Minibinder design against a cytosolic fatty-acid binding protein from Gelechioidea

Target sequence: MSYLGKEYHLESQENFEAFLDTFGPDAPEAFKKAMLNQKAFLKLVKNGDSYTLYTNSVDNTTKELTFKSGVEFDEQLRGNACKTTITVDGNVVTQVQKFDNGVVMTIKREFTDNQLVATITMSQWDGVAKRIYKA

Starting binder sequence: MEIRQVALRSDAELERLLRAKSREAREAGRRGEDLELLYLVRLDGQPVFYYFTARGVKAFPPVN

This is the structural model for those sequences.
Amino acid sequence: MSYLGKEYHLESQENFEAFLDTFGPDAPEAFKKAMLNQKAFLKLVKNGDSYTLYTNSVDNTTKELTFKSGVEFDEQLRGNACKTTITVDGNVVTQVQKFDNGVVMTIKREFTDNQLVATITMSQWDGVAKRIYKA
Amino acid sequence: MEIRQVALRSDAELERLLRAKSREAREAGRRGEDLELLYLVRLDGQPVFYYFTARGVKAFPPVN
Repeated sequence: MSYLGKEYHLESQENFEAFLDTFGPDAPEAFKKAMLNQKAFLKLVKNGDSYTLYTNSVDNTTKELTFKSGVEFDEQLRGNACKTTITVDGNVVTQVQKFDNGVVMTIKREFTDNQLVATITMSQWDGVAKRIYKA
Repeated sequence: MEIRQVALRSDAELERLLRAKSREAREAGRRGEDLELLYLVRLDGQPVFYYFTARGVKAFPPVN
């Protein structure tokens, strides 16, 4: 698949501040500003029947997440543990995170040769956020 | 508010930071102070924001 191994860099986002507001009134403005100004990238690599998702963090270090398509795993987010399933279906990669408080966050990633559209939804929020990346 | 960045080497160091800063914010609250601390902590290549107030600590996960 032609999108595998390509770097996609964040260019724009829609309704992402409203999504960050769902973290509650206690979420500090400095946190939201850091996330809104993030120079994010994303790359998905396949090795046999496993995938590695490369992303940068807000501190510009690279995070790696290795998974098998459709196989749930535990993700320890240091106080926000969740059960995560990432499913690869052609050019559509869907990440579902089920948190202990019953919240379910879904990130649907649709890849083309030159664009990645990430659509973010949450089980207790009726909005939709998008992050648009270019290759 | 200032984001304090720290790189830690173990879960034990994280537990010590969480305990120490939670105590600091709680003690400030007992004095009537509205102390707020925001840390960006990196451990095992994973950054997480921790926000400390007199009511406790909240973690904000990375989003991509």

The site on this moth protein included a helical, largely nonpolar patch around Phe23 and Phe31, loops bearing Asp26, Pro28, Val58, Asp59 and Arg78, and strand residues such as Arg109 and Arg131. The 64-residue binder met it with strands, loops, a helix and its C-terminal tail. All structures and outcomes here were computed for the binding interface, not measured.

The first trial made Leu38Val in the binder's second strand, where leucine rested against the target's Pro28, Ala30 and Phe31. The substitution was predicted to be damaging. The variant could not be placed reliably on the target, perhaps because the shorter valine fell short of this nonpolar patch.

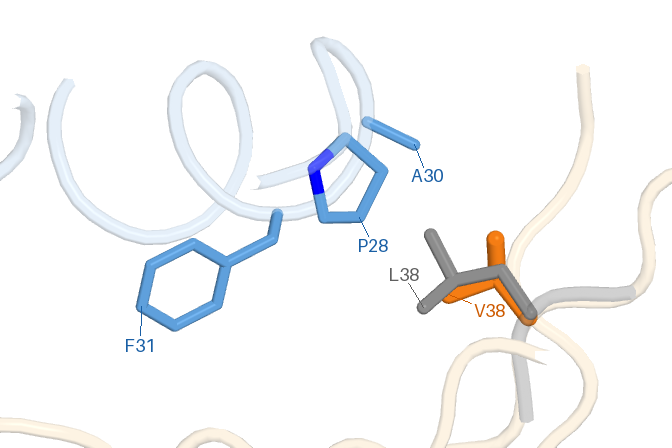
Leu38Val beside target Pro28, Ala30 and Phe31, with the old side chain gray, the new one orange and target residues blue. Here and below, any dashes link polar atoms that lie close in one sampled model; the text goes by what most predictions agree on, which may be fewer bonds.

Asp11Gly/Lys58Ile replaced two charged binder residues: Asp11, in the first helix, formed a salt bridge with the target's Arg78, and Lys58, in the fourth strand, formed one with its Asp26. The pair was predicted to be damaging, and the binding mode became uncertain. Lost charge pairing or a helix loosened by glycine could have been responsible.

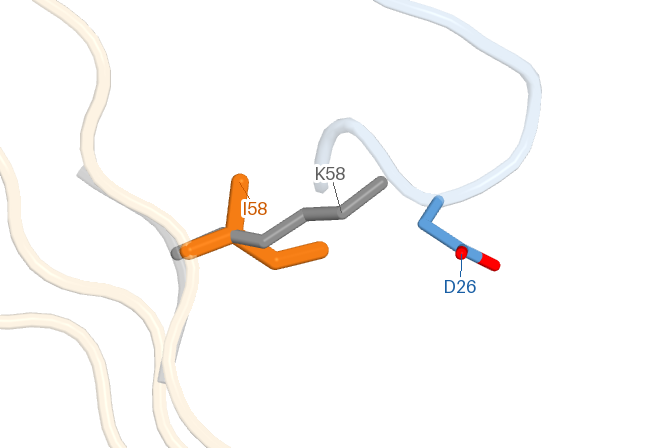
Lys58Ile beside target Asp26.

Next came Leu40Ala/Gln46Phe. Binder Leu40, in the second strand, touched target Val58, while Gln46, in the third, grazed Lys63, Gln76 and Leu77. The prediction was again damaging, with no dependable model of the complex. Alanine may have left a gap, or phenylalanine may have crowded its neighbors.

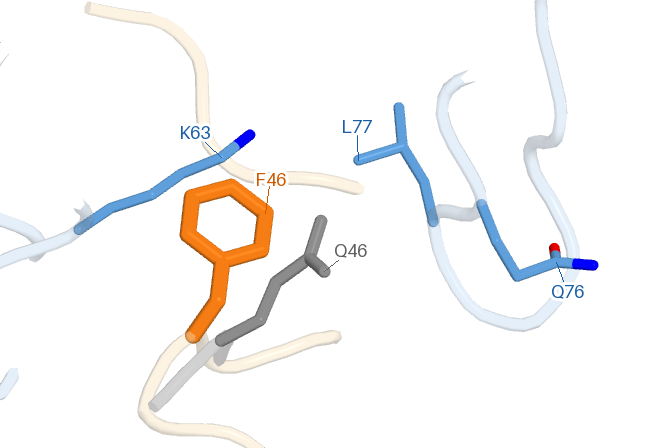
Gln46Phe near target Lys63, Gln76 and Leu77.

Phe60Tyr added a hydroxyl to a fourth-strand ring that lay against the target's Phe23, Ala27, Pro28 and Phe31. It was predicted to be advantageous and became the running best. Tyrosine kept the same partners, preserving the aromatic packing, but the contacts did not explain the gain.

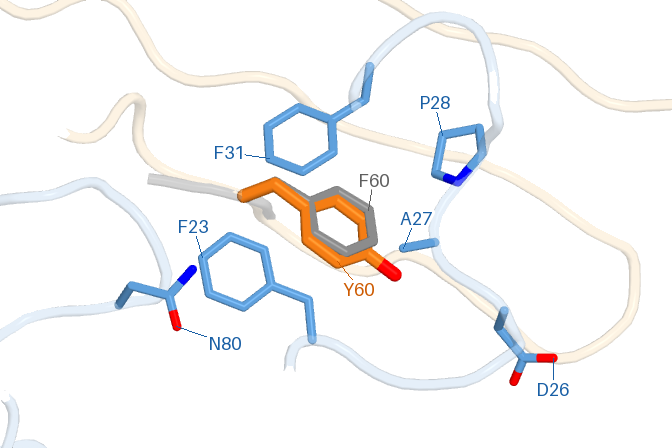
Phe60Tyr among target Phe23, Asp26, Ala27, Pro28, Phe31 and Asn80.

Asp44Tyr/Pro61Met altered two binder loops, where Asp44 formed a salt bridge with target Arg78 and Pro61 leaned on Asn80. Predicted to be advantageous, both substitutions were carried forward. Tyr44 found no lasting partner, and Met61 only brushed the target's Phe23, Asn80, Gln97 and Phe99. Arg78 traded binder Asp11 and Leu43 for Glu15 and Leu18, binder Pro47 reached Lys63, and Ala59 lost its backbone hydrogen bond to Asn80. The benefit may have come from this rearrangement, and neither substitution could be credited alone.

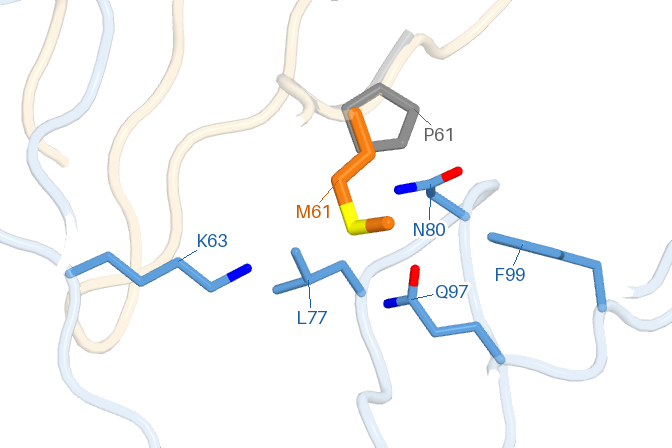
Pro61Met near target Lys63, Leu77, Asn80, Gln97 and Phe99.

Val63Asp/Asn64Gly changed the binder's tail. Val63 touched target Phe19 and Met105, with a backbone hydrogen bond to Arg131; Asn64 touched Thr55 and hydrogen-bonded to Gln38 and, through its backbone, Tyr133. This was predicted to be severely damaging, and the binder's position became unclear. A charge among nonpolar groups and the loss of asparagine's amide were both plausible causes.

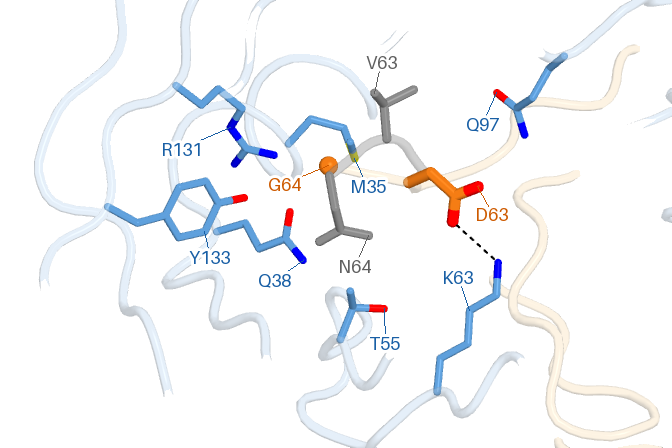
Val63Asp/Asn64Gly with nearby target residues including Gln38, Thr55, Arg131 and Tyr133.

In Met1Trp/Leu40Met, the binder's original N-terminal methionine skimmed target Pro28 and Ala30, and Leu40 now touched both Val58 and Asp59. The combination was predicted to be highly damaging. Trp1 settled against Pro28 and Ala30, but Met40 kept only Asp59, and binder Asn64 lost its bond to Tyr133. Those losses may have outweighed the added packing.

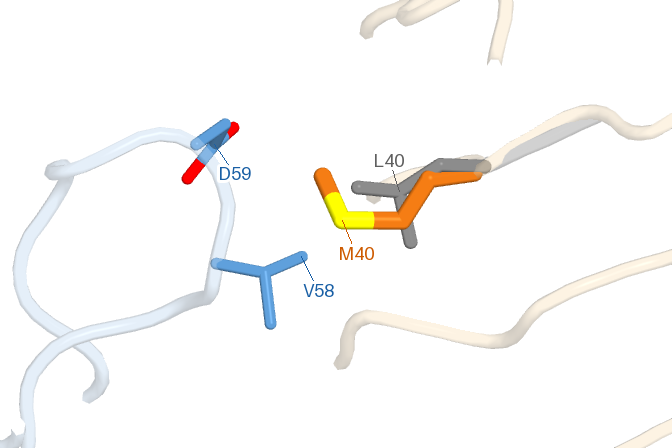
Leu40Met beside target Val58 and Asp59.

Leu14Val shortened a first-helix residue that by now hardly reached target Arg78. It was predicted to be tolerated but offered no gain and was not kept. Valine made no persistent contact, while binder Glu15 lay closer against Arg78, suggesting that position 14 contributed little.

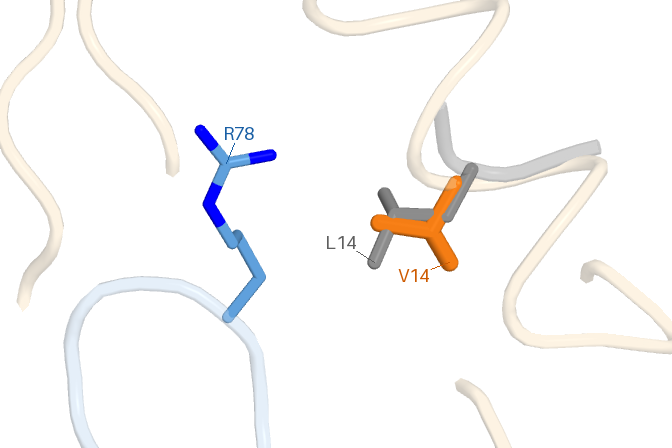
Leu14Val near target Arg78.

Val48Ile/Phe49Tyr modified the third strand, where Val48 met target Leu77 and Phe49 met Phe31 and Val58. These too were predicted to be tolerated, leaving the running best unchanged. Both new residues kept those partners, probably because their shapes were similar to the old ones. Binder Leu43 gained Leu77, while Leu40 lost Asp59.

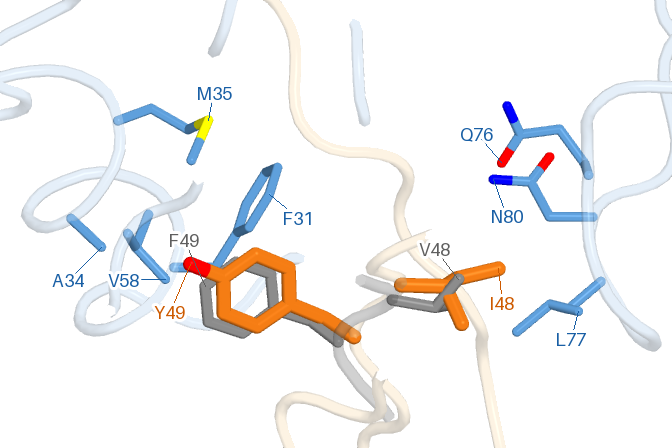
Val48Ile/Phe49Tyr with nearby target residues including Phe31, Val58 and Leu77.

Ser10Asp/Tyr60Phe changed a loop serine with no regular target partner and the tyrosine lying against target Phe23, Ala27, Pro28 and Phe31. The result was predicted to be damaging. Asp10 stayed clear of the target and Phe60 kept the same neighbors. Given the earlier single substitution at 60, losing the hydroxyl was the likelier cause.

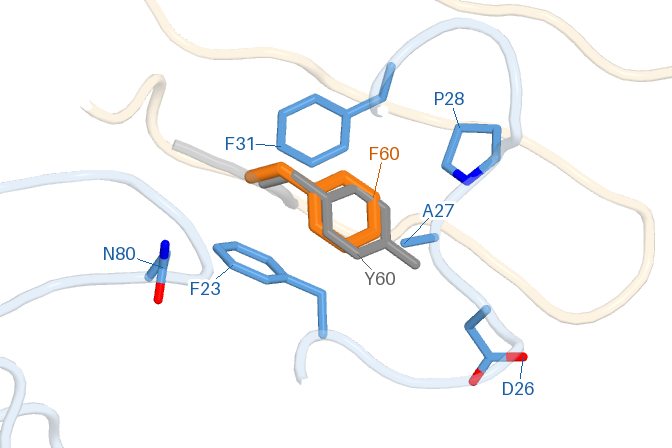
Tyr60Phe among target Phe23, Asp26, Ala27, Pro28, Phe31 and Asn80.

Phe49Leu/Ala59Ile replaced the binder ring against target Phe31 and Val58, along with a fourth-strand alanine in faint contact with Arg78 and Asn80. The pair was predicted to be very damaging, and no trustworthy placement emerged. Leucine may have been a poor stand-in for a flat ring, or isoleucine too bulky beside the target's loop.

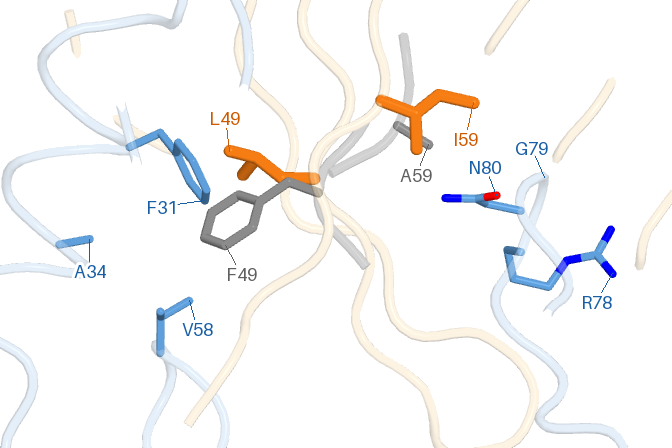
Phe49Leu/Ala59Ile with nearby target residues including Phe31, Val58, Arg78 and Asn80.

Val48Met/Tyr51His involved third-strand residues resting on target Leu77 and Pro28, respectively. This trial was predicted to be advantageous and gave a new running best. Met48 reached Asn80 as well as Leu77, and His51 stayed on Pro28. Binder Leu43 gained Leu77, Met61 gained Cys82, and Ala59 recovered its backbone bond to Asn80. Methionine's longer reach may have tightened this edge, though its effect was not separated from histidine's.

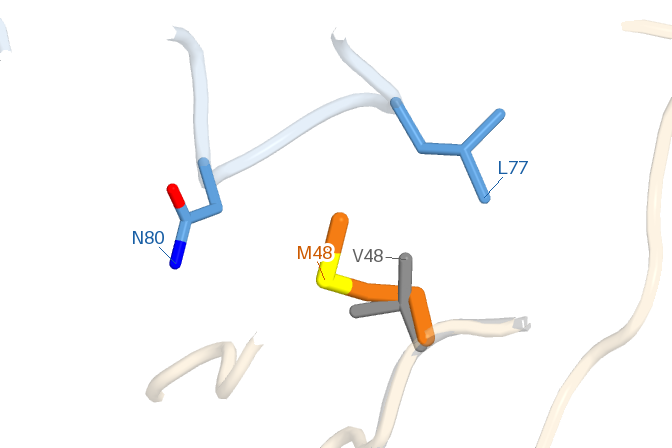
Val48Met beside target Leu77 and Asn80.

Gln5Arg/Tyr44Asp changed a first-strand glutamine touching target Asp59 and a loop tyrosine with no stable partner. The pair was predicted to be tolerated and was not adopted. Arg5 formed a salt bridge with Asp59, and Asp44 with Arg78. That arginine returned to binder Asp11 and Leu43, leaving Glu15 and Leu18, and Leu43 left Leu77. The gains and losses apparently canceled.

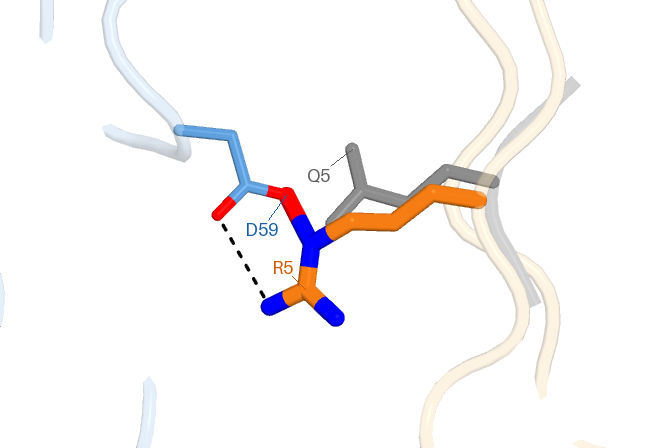
Gln5Arg beside target Asp59.

Pro47Tyr/Met48Asp followed, in the third strand, where Pro47 contacted target Ser57 and Lys63 and Met48 contacted Leu77 and Asn80. It was predicted to be damaging. Tyr47 kept its partners and added a hydrogen bond to Thr61, and binder Arg55 paired with Asp26. However, Asp48 reached only Leu77, binder Met61 lost Cys82, and Leu40 lost Asp59. A carboxylate against leucine was a plausible liability.

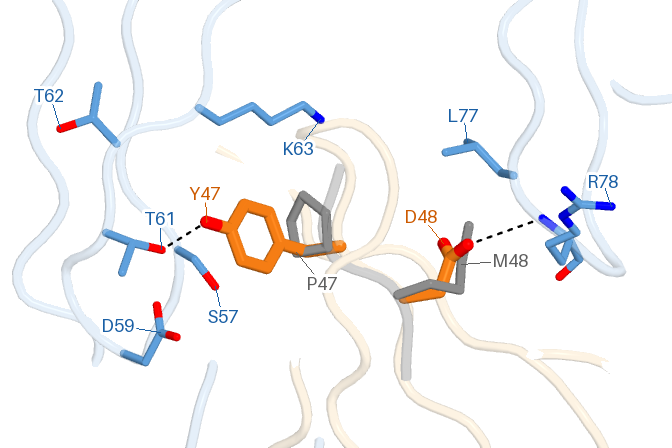
Pro47Tyr/Met48Asp with nearby target residues including Ser57, Thr61, Lys63 and Leu77.

Leu40Ile/Lys58Phe altered the binder leucine on target Val58 and Asp59 and the lysine paired with Asp26. The prediction was strongly damaging. Ile40 kept both contacts, whereas Phe58 made none consistently, and binder Arg55 took over Asp26. Binder Met48 shifted from Leu77 to Gln76, Leu43 lost Leu77, and Pro62 lost Met35. Phenylalanine, which cannot form a salt bridge, seemed the likelier source of the disturbance.

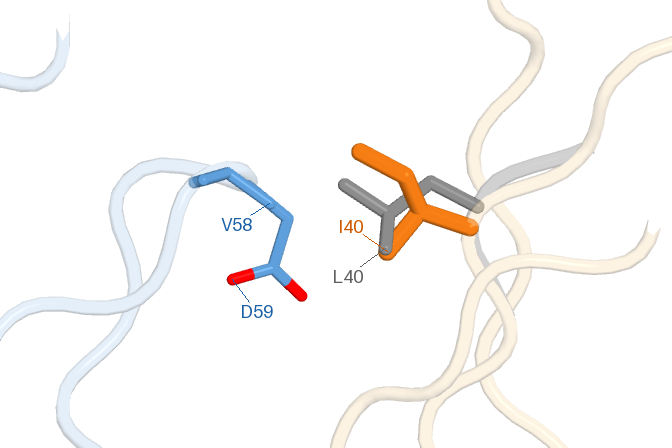
Leu40Ile beside target Val58 and Asp59.

Met1Glu/Gly45Tyr replaced the methionine then resting on target Pro28 and a loop glycine just within reach of Lys63. Together they were predicted to be severely damaging, leaving the complex poorly defined. Glutamate may have suited the nonpolar patch badly, or the loop may have needed glycine's backbone freedom.

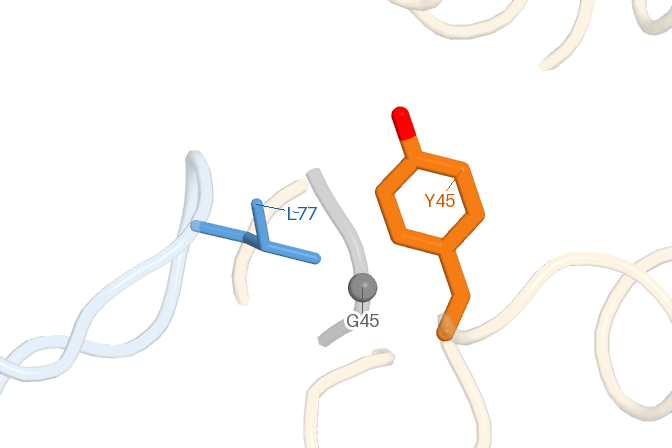
Gly45Tyr near target Leu77, with the variant laid onto the earlier design's pose.

Arg55His/Tyr60Phe changed a loop arginine in marginal contact with target Asp26 and the tyrosine on Phe23, Ala27, Pro28 and Phe31. This was predicted to be damaging. His55 had no consistent partner, and Phe60 kept the ring's contacts. The outcome again fitted a preference for tyrosine, although losing the positive charge could also have mattered.

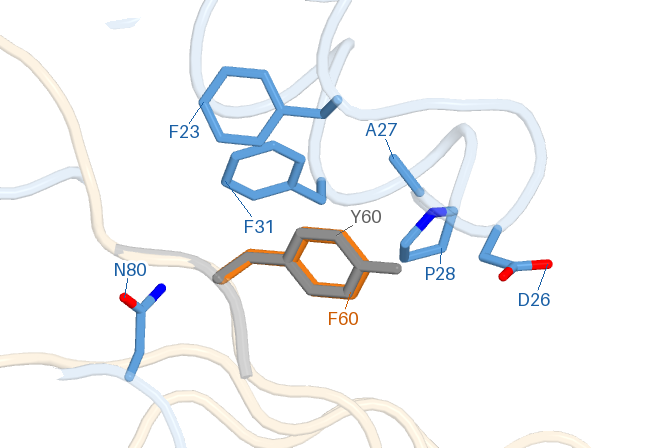
Tyr60Phe among target Phe23, Asp26, Ala27, Pro28, Phe31 and Asn80.

Met1Arg/Leu40Ile replaced the binder residues touching target Pro28 and the Val58–Asp59 loop. Predicted to be tolerated, the pair did not displace the running best. Arg1 only grazed Ala30, and Ile40 kept both partners. Binder Ile3 gained Phe31 and Phe49 gained Ala34 and Met35, while Leu38 lost Ala30, Pro47 lost Lys63, and Lys58 lost its salt bridge. This pointed further to Lys58Phe in the earlier Leu40Ile trial, while suggesting that the broken salt bridge was not the whole explanation.

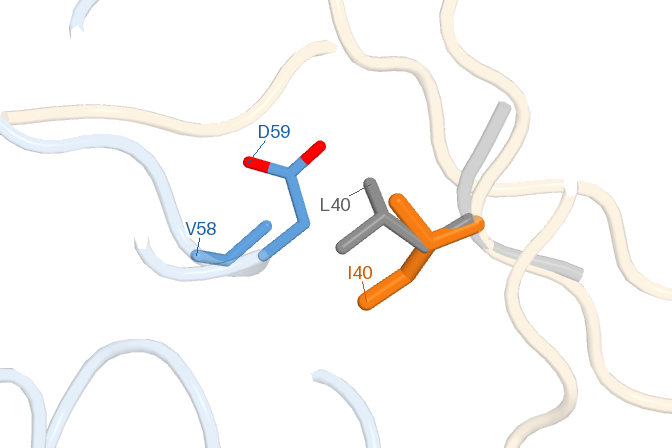
Leu40Ile beside target Val58 and Asp59.

The best design overall carried Asp44Tyr/Val48Met/Tyr51His/Phe60Tyr/Pro61Met. It was predicted to be far better than the starting binder, with a confidently modelled interface.

Final binder sequence: MEIRQVALRSDAELERLLRAKSREAREAGRRGEDLELLYLVRLYGQPMFYHFTARGVKAYMPVN

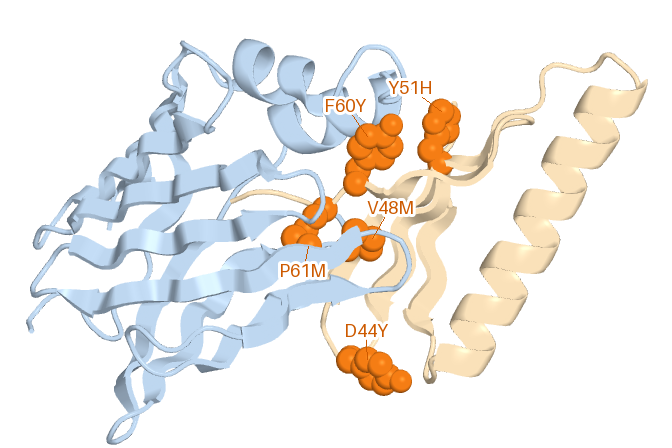
The whole final complex, with the target pale blue, the binder pale orange and side chains that differ from the start as orange spheres.

Overall, the predictions favored nonpolar and aromatic cover for the target's patch around Pro28 and Phe31. The clearest preferences, each tested alone, were tyrosine over phenylalanine at binder position 60 and leucine over valine at 38. The better designs also had an aromatic ring at 49 and leucine or isoleucine at 40, facing target Val58. A nonpolar residue at 48 suited Leu77, and methionine there, like His51 and Met61, arrived in an advantageous pair. In the tail, the predictions favored keeping Val63 against Phe19 and Met105, and Asn64 for hydrogen bonding. They also favored lysine at 58 near Asp26, whereas target Arg78 accepted different acidic partners.

The predictions disfavored aspartate at binder positions 48 and 63, nonpolar residues at 58, and bulk at 45 or 59, although each was tested only alongside another substitution. Adding salt bridges or hydrogen bonds brought no predicted gain in trials where packing was lost elsewhere.